# Changing a nanobody against an AMP-binding enzyme's C-terminal domain

A histidine stands near the end of a helix in the target, just before the chain turns into a loop containing a proline. The target is an AMP-binding enzyme C-terminal domain-containing protein from Pseudonocardia sp. 73-21, and the sequence used here may be one domain of it. The binder is a 120-residue nanobody.

Target sequence: MVDRYKDIVKSGGKNVSSMRVEAVLHAHPGVLRAAVIGLPHQRWGEAVTAVVVSRPGAVADEKDVLGFCRDRLAGFERPKRVVFADGLPETVGGKVLTYKLRAQLAELYGG

Starting nanobody: QVQLQESGGGLVQAGGSLRLSCAASGSISKFVRMDWDRQAPGKQRELVATIISDGGTSYADSVKGRFTISRDNAKNTVYLQMNSLKPEDTAVYYCNATRILSPGYWATYWGQGTQVTVSS

Predicted starting complex, target first:
């Protein structure tokens, strides 16, 4: 069974795989957990957005994470923003509840 | 299900060297990253070294120039070469590895840890 939970962010008319972006984010040594969502954006329809929980003691900031993504993702795939959080909303089994993240961050790009 | 098993810890005098091994029960090519972390008594666990799927490596400032992470895909093993050891390197060293299972769903697997003790 291939990727039953695949989320596609449609940004600027292009389909972005949230799983691909998440895989790159989880390779970053300062990242404990990351989720990728699409959020409303006037220019792109949806903007690729990363929500990151840092590893304890890590000093990565938004610039560092975006730089890591720039070297590893095509321009349309790169997050427009990286938001740091203390934790991610999850099911008991550890799957991120992306609808809660979208609700929490609904106005990130304007509102 | 992947199991990680560390080995190579022990007692060593300051200035000495040790090589830790982390053997995986399956292919390590499926992991987006593998890490060595350490935890000294009474301290928080800290990231020591990382190797990622494209071969990139990174290190904590406290170990740069002294420690080297590497991997052998044929043996499904990750190594930590530790040189110029100091008493402050004394800790339990843990191997861990991260795999993406589906969007929003990933697993991190941890080994049991191996004790490294550096005497002055």
């Amino acid at each position: 069974m291939v990727d039953r939970y695949k989320d596609i962010v449609k940004s600027g008319g292009k389909n972005v795989s949230s799983m691909r972006v998440e895989a790159v984010l989880h390779a970053h040594p300062g990242v404990l957990r990351a989720a990728v969502i699409g959020l409303p954006h006037q220019r792109w329809g949806e903007a690729v957005t990363a929500v990151v929980v840092s590893r304890p003691g890590a000093v990565a900031d938004e610039k560092d994470v975006l730089g890591f993504c720039r070297d590893r993702l095509a321009g349309f795939e790169r997050p427009k923003r990286v938001v740091f959080a203390d934790g991610l909303p999850e099911t008991v089994g550890g799957k991120v509840l992306t609808y809660k993240l979208r609700a929490q961050l609904a106005e990130l790009y304007g509102g | 299900q992947v199991q990680l098993q560390e080995s190579g810890g022990g007692l060593v005098q300051a200035g000495g060297s040790l090589r830790l091994s982390c053997a995986a029960s399956g292919s390590i090519s499926k992991f987006v990253r593998m890490d060595w972390d350490r935890q000294a008594p009474g301290k928080q666990r800290e990231l020591v070294a990382t190797i990622i799927s494209d071969g990139g490596t990174s290190y904590a400032d406290s170990v740069k120039g002294r420690f080297t992470i590497s991997r052998d895909n044929a043996k499904n093993t990750v190594y930590l070469q530790m040189n110029s050891l100091k008493p402050e390197d004394t800790a339990v060293y843990y191997c861990n590895a991260t795999r993406i299972l589906s969007p929003g769903y990933w697993a991190t697997y941890w080994g049991q840890g191996t004790q490294v003790t550096v005497s002055s």

All structures and outcomes here are computed by a prediction model, and none is measured in an assay. Residues are numbered sequentially along each chain, not by an antibody scheme. Each mutant is made from, and compared with, the working design, meaning the best nanobody so far. At first this is the starting sequence, which the model cannot place reliably on the target.

## Ser102 to Gly

Of the starting nanobody and the mutant with Ser102 to Gly in CDR3, the better predicted binder is the mutant. A bound pose now emerges, in which Gly102 only grazes the target's Met19 and Glu22. Such light contact suggests that the gain comes from glycine's small size or backbone freedom, which may let the loop settle. The mutant becomes the working design.

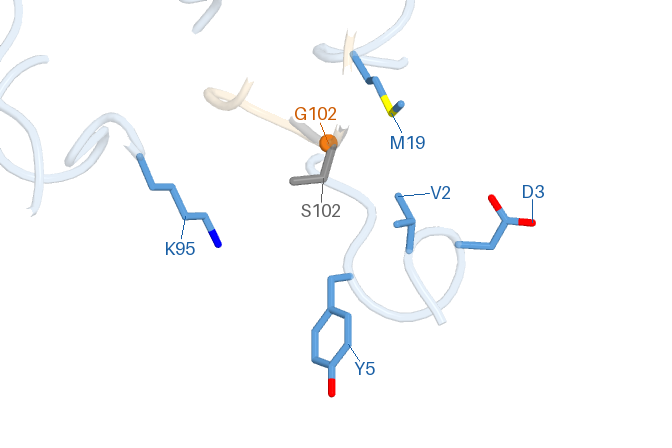
Ser102 to Gly near the target's Met19 and Lys95, with the old side chain gray, the new one orange and target residues blue. Each close-up shows one of several predicted models, with close polar atoms joined by dashes; some don't hold up in repeat predictions, and the text doesn't count them.

## Arg33 to Leu, Gly104 to Gln and Tyr105 to Trp

With Arg33 to Leu in CDR1, plus Gly104 to Gln and Tyr105 to Trp in CDR3, predicted engagement of the target wanes sharply. In the working design, the binder's Arg33 hydrogen-bonds to the target's backbone at His26, His28, Pro29 and Val31. Gly104 bonds through its backbone to the target's Glu22 and Val96, and Tyr105 lies against its Lys95.

The mutant has no dependable pose and is dropped. Leucine cannot make arginine's side-chain hydrogen bonds, but any of the three changes could be responsible.

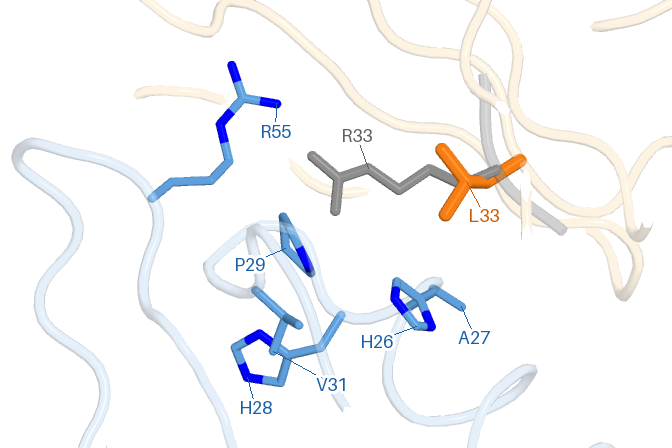
Arg33 to Leu, laid onto the earlier design's pose, beside the target's His26, His28, Pro29 and Val31.

## Asp54 to Arg

By the model's reckoning, Asp54 to Arg in CDR2 makes a far weaker binder than the working design. Asp54 forms a salt bridge with the target's Arg72, and the mutant cannot be placed with confidence. Reversing the charge removes that attraction and probably adds repulsion, so Asp54 stays.

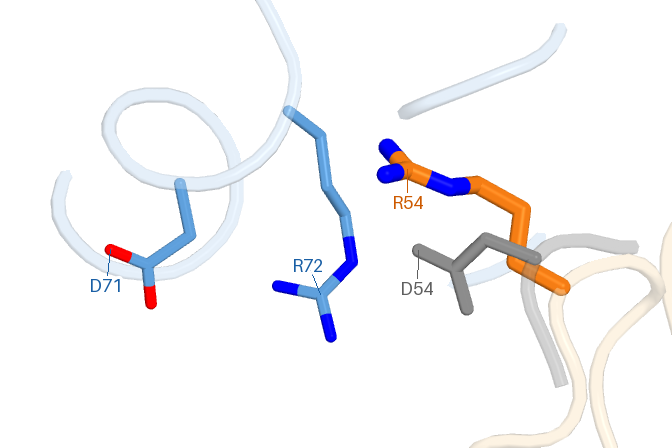
Asp54 to Arg with the target's Asp71 and Arg72.

## Leu101 to Glu

Between the working design and the CDR3 mutant Leu101 to Glu, the prediction favors the working design. Both side chains merely brush the target's Met19, so the contacts do not explain the loss. Leu101 is kept.

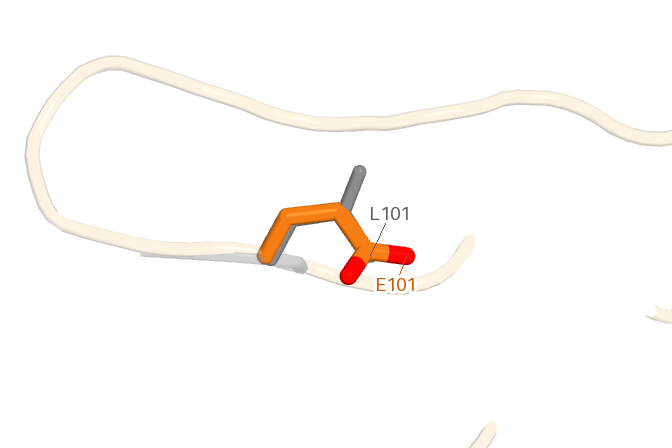
Leu101 to Glu, with no target residue close enough to be drawn.

## Gly102 to Leu

Modelled engagement weakens with Gly102 to Leu in CDR3. Glycine's faint contact with the target's Met19 and Glu22 gives way to an uncertain pose. Like the original serine, leucine may restrict a backbone shape that glycine allows. The working design stands.

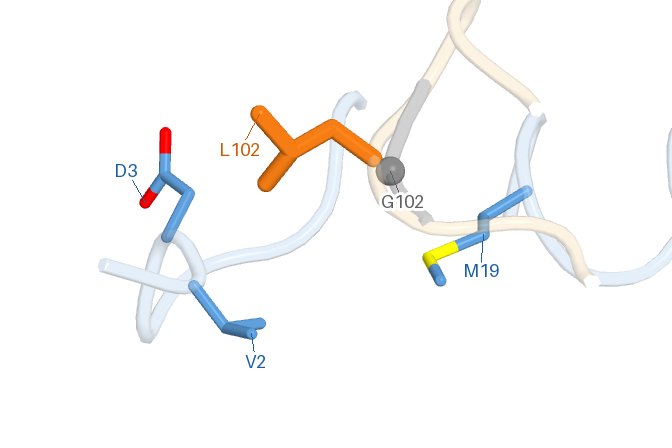
Gly102 to Leu near the target's Val2, Asp3 and Met19.

## Gly102 to Phe

The model rates Gly102 to Phe a much weaker binder than the working design. Again the light touch on the target's Met19 and Glu22 is replaced by no reliable placement. The ring costs more than leucine does, which suggests that bulk matters here too. Gly102 remains.

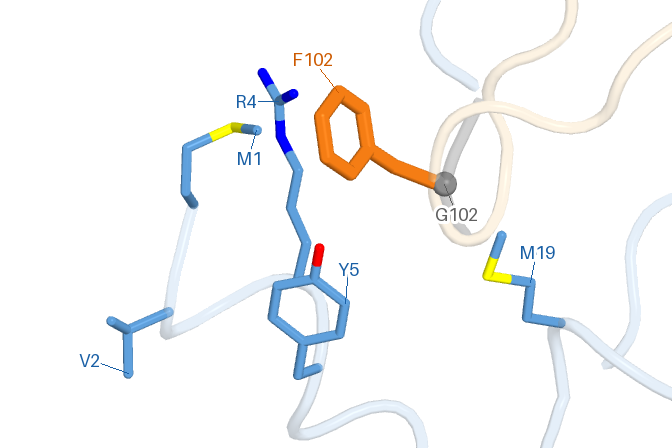
Gly102 to Phe near the target's Arg4, Tyr5 and Met19.

## Leu101 to Pro

Of the working design and the Leu101 to Pro mutant, neither is clearly the better predicted binder. Proline skims the target's Met19 as leucine does. Elsewhere in CDR3, Pro103 gains a backbone hydrogen bond to the target's Lys95, while Trp106 loses contact with its Val96. These shifts may offset each other, and the change is not kept.

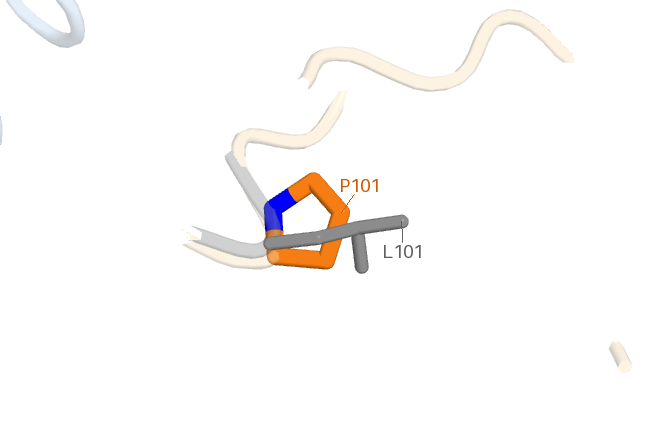
Leu101 to Pro, with no target residue near enough to be shown.

## Ser58 to Thr

Predicted engagement persists essentially unchanged with Ser58 to Thr in CDR2. Serine hardly reaches the target's Pro29, whereas threonine, with its extra methyl group, rests against it. The closer contact brings no evident benefit, and the working design keeps Ser58.

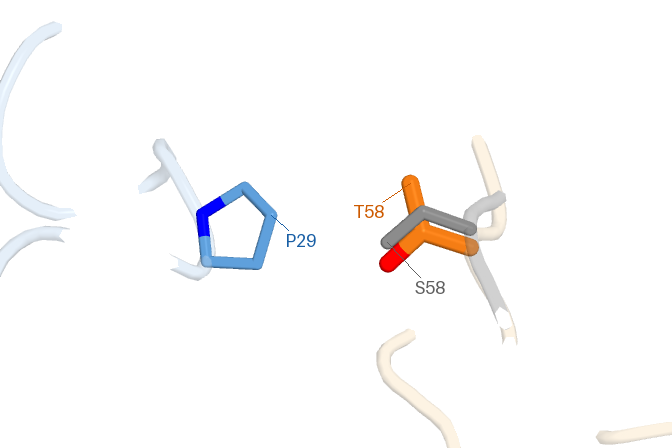
Ser58 to Thr beside the target's Pro29.

## Val32 to Ile, Tyr105 to Glu and Trp106 to Phe

In the model, Val32 to Ile in CDR1, with Tyr105 to Glu and Trp106 to Phe in CDR3, gives a weaker binder than the working design. Ile32 keeps valine's contacts with the target's Ala23 and His26. Glu105 only grazes the target's Lys95, despite their opposite charges, where tyrosine lay against it. Phe106 retains the target's His26 and Arg33 but loses its Val96.

Thinner CDR3 packing could explain the decline, though no change is isolated. None is carried forward.

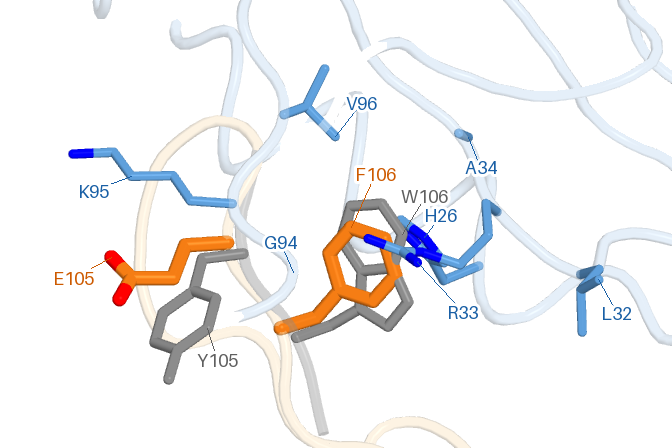
Trp106 to Phe and Tyr105 to Glu with the target's His26, Arg33, Lys95 and Val96.

## Trp106 to Ala

Of the working design and the CDR3 mutant Trp106 to Ala, the better predicted binder by far is the mutant. Tryptophan spans the target's His26, Arg33 and Val96, while alanine touches only His26. The contacts alone do not explain the gain. Perhaps the large ring crowds the interface, and a methyl group lets CDR3 seat more comfortably. This mutant becomes the working design.

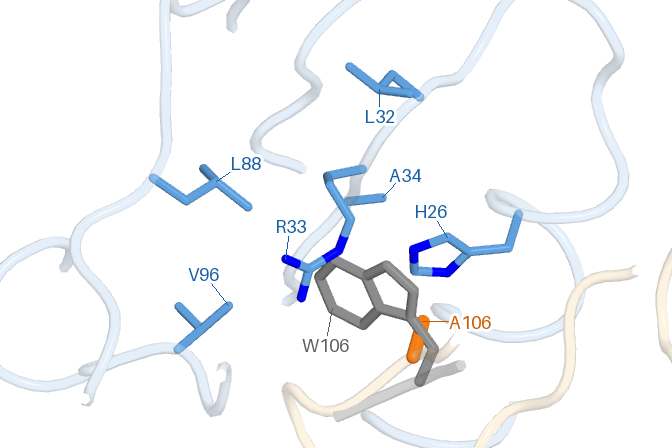
Trp106 to Ala with the target's His26, Arg33 and Val96.

## Ile52 to Thr, Gly102 to Tyr and Gly104 to Arg

Computed engagement falls steeply with Ile52 to Thr in CDR2 plus Gly102 to Tyr and Gly104 to Arg in CDR3. The working design sets Ile52 against the target's Ala27 and Phe68, and its two glycines approach the target's Glu22. The mutant has no trustworthy pose and is discarded. Tyr102 is a suspect, given the phenylalanine result, but the polar Thr52 and bulky Arg104 may also contribute.

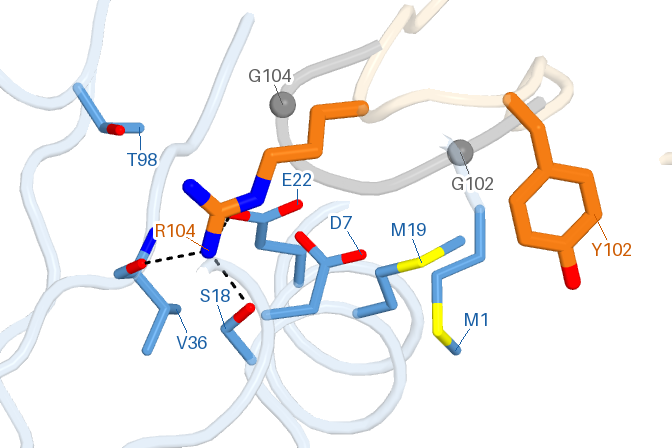
Gly104 to Arg and Gly102 to Tyr near the target's Asp7, Met19 and Glu22.

## Gly56 to Ser, Arg99 to Glu and Gly104 to Ser

The model reckons the mutant with Gly56 to Ser in CDR2, and Arg99 to Glu and Gly104 to Ser in CDR3, a stronger binder than the working design. Ser56 brushes the target's Arg72, where glycine had no lasting contact. Position 99 makes no persistent contact before or after. Ser104 preserves the backbone hydrogen bonds to the target's Glu22 and Val96 and also nestles against Val96. The binder's Thr98 newly meets the target's His26.

A snugger CDR3 is a plausible reason, but the credit cannot be divided. All three changes enter the working design.

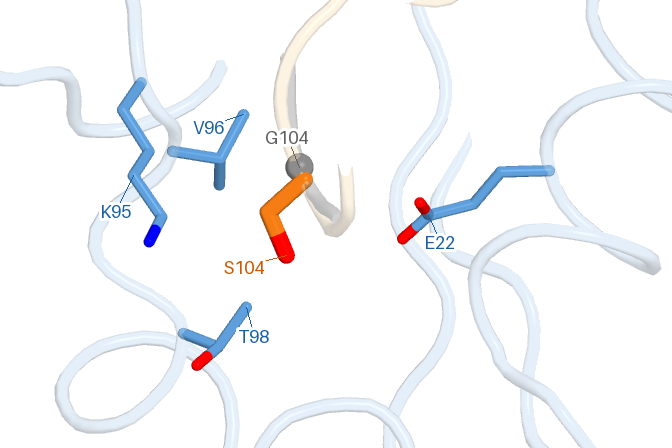
Gly104 to Ser among the target's Glu22, Lys95, Val96 and Thr98.

## Asp54 to Gly

Between the working design and Asp54 to Gly, the prediction strongly favors the working design. The salt bridge to the target's Arg72 disappears, and the binder's Ile52 loses the target's Phe68. A new hydrogen bond from the binder's Ser104 to the target's Glu22 does not compensate. Since glycine brings no repulsion, the bridge itself appears to matter. Asp54 stays.

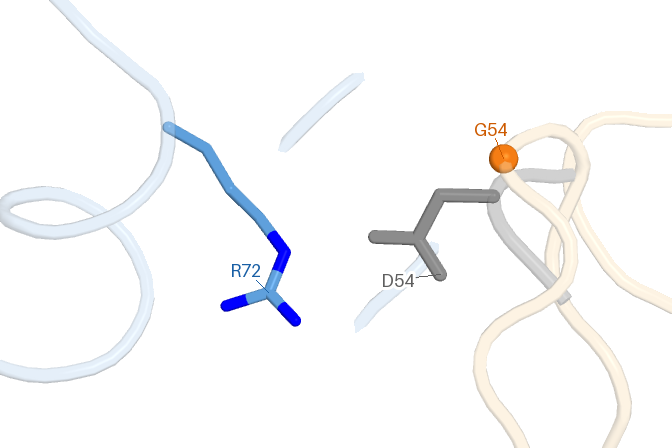
Asp54 to Gly beside the target's Arg72.

## Val32 to Gly, Arg33 to Gln and Ala106 to Val

Predicted engagement drops heavily with Val32 to Gly and Arg33 to Gln in CDR1 plus Ala106 to Val in CDR3. All three original residues contact the target's His26, and the mutant cannot be positioned reliably. Glycine removes packing, glutamine has less reach than arginine, and valine adds bulk. Their effects cannot be separated, and none is adopted.

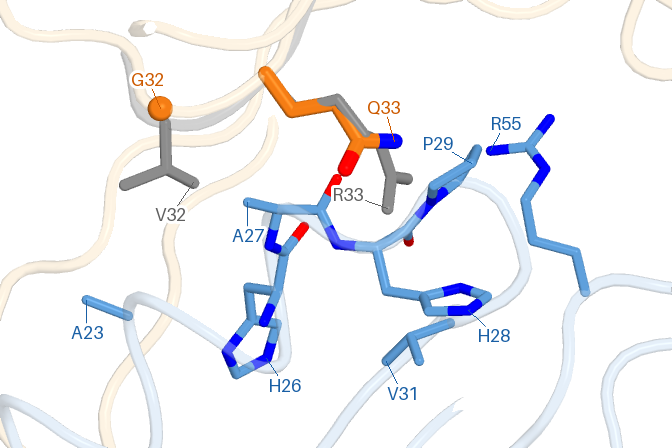
Arg33 to Gln and Val32 to Gly, laid onto the earlier design's pose, near the target's Ala23, His26, Pro29 and Val31.

## Val32 to Leu

By the model's estimate, Val32 to Leu binds far more weakly than the working design. Leucine keeps the target's Ala23 and His26 and also reaches its Ala27. The binder's Arg33 loses Ala27, though it gains a hydrogen bond to the target's Pro29 backbone, and the binder's Ile52 loses the target's Phe68. The longer side chain seems to displace its neighbors, so Val32 is retained.

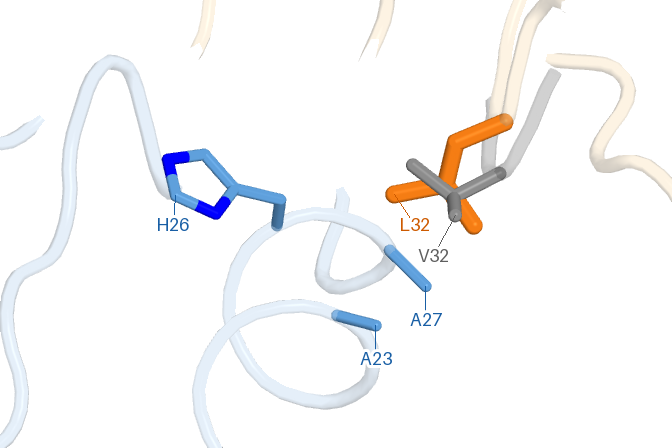
Val32 to Leu against the target's Ala23, His26 and Ala27.

## Ile52 to Leu

Of the working design and Ile52 to Leu, the working design is much the better predicted binder. Both isomers touch the target's Ala27 and Phe68. However, the binder's Arg33 trades its hydrogen bonds to the target's His26 and Val31 backbone for bonding at Pro29, and framework Leu47 loses the target's Arg55. Moving the side chain's branch point apparently shifts the wider interface. Ile52 is kept.

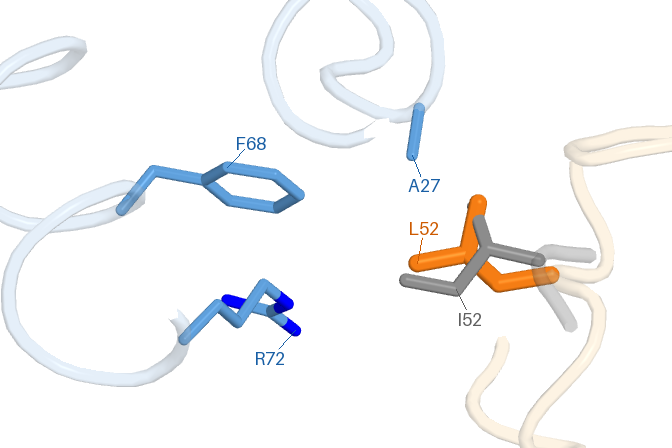
Ile52 to Leu with the target's Ala27, Phe68 and Arg72.

## Val32 to Leu, Arg33 to Gln and Ser104 to Tyr

Modelled engagement wanes greatly with Val32 to Leu, Arg33 to Gln and Ser104 to Tyr together. No convincing pose remains to show the CDR1 contacts around the target's His26, or those of position 104 with its Glu22 and Val96. Leu32 is already costly alone, so this says little about the other two changes. The working design stands.

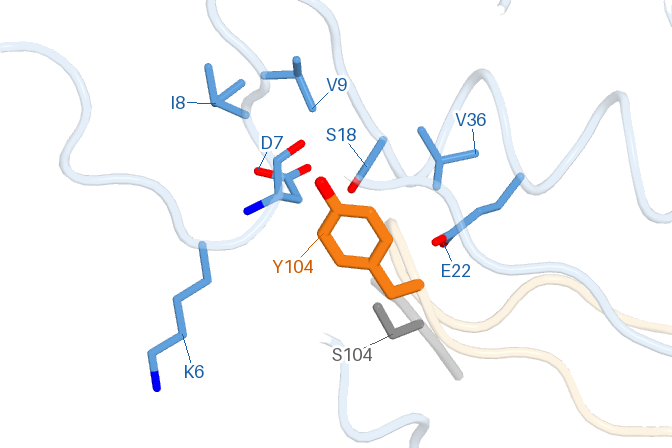
Ser104 to Tyr, laid onto the earlier design's pose, near the target's Asp7, Ser18 and Glu22.

## Ser104 to Val

As the model sees it, Ser104 to Val is a far weaker binder than the working design. Valine keeps the backbone hydrogen bonds to the target's Glu22 and Val96, still lies against Val96, and adds contact with the target's Thr98. Meanwhile the binder's own Thr98 loses the target's His26. A branched side chain may strain the loop here, although the contacts only partly explain so large a loss. Ser104 stays.

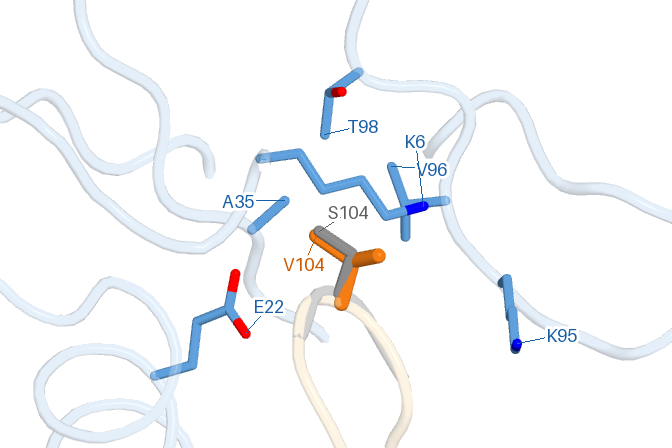
Ser104 to Val among the target's Glu22, Val96 and Thr98.

## What this target wants from a binder

The best design overall carries Gly56 to Ser, Arg99 to Glu, Ser102 to Gly, Gly104 to Ser and Trp106 to Ala. It has a confidently modelled interface and is predicted to bind far better than the start.

Final nanobody: QVQLQESGGGLVQAGGSLRLSCAASGSISKFVRMDWDRQAPGKQRELVATIISDGSTSYADSVKGRFTISRDNAKNTVYLQMNSLKPEDTAVYYCNATEILGPSYAATYWGQGTQVTVSS

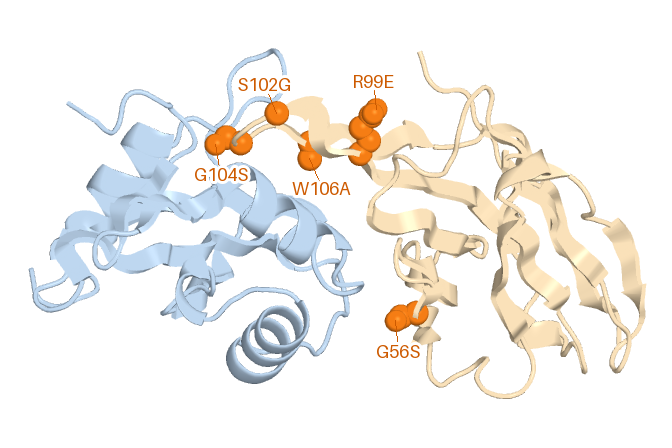
The final complex, with the target pale blue, the binder pale orange and side chains that differ from the start as orange spheres.

The predictions favor a close fit around the target's His26, which the binder's Val32, Thr98, Ile100 and Ala106 surround. The binder's Arg33 hydrogen-bonds to the backbone there, despite lying near the like-charged target Arg55. Every mutant lacking that arginine fares far worse, though it is never changed alone. Shape matters at Val32 and at Ile52, which meets the target's Ala27 and Phe68: even leucine is strongly disfavored at either.

The predictions also favor acidic partners for the target's arginines. The binder's Asp54 pairs with Arg72, and both replacements are costly. Its Asp35 and Asp37 pair with Arg55, although neither is tested.

In CDR3, the model prefers glycine at 102 and alanine at 106, and accepts glycine or serine at 104, whose backbone bonds to the target's Glu22 and Val96. Tyr105 covers the target's Gly94 and Lys95. The predictions argue against bulk at 102, tryptophan at 106, valine at 104 and glutamate at 101, and against adding a contact at the expense of its neighbors' fit.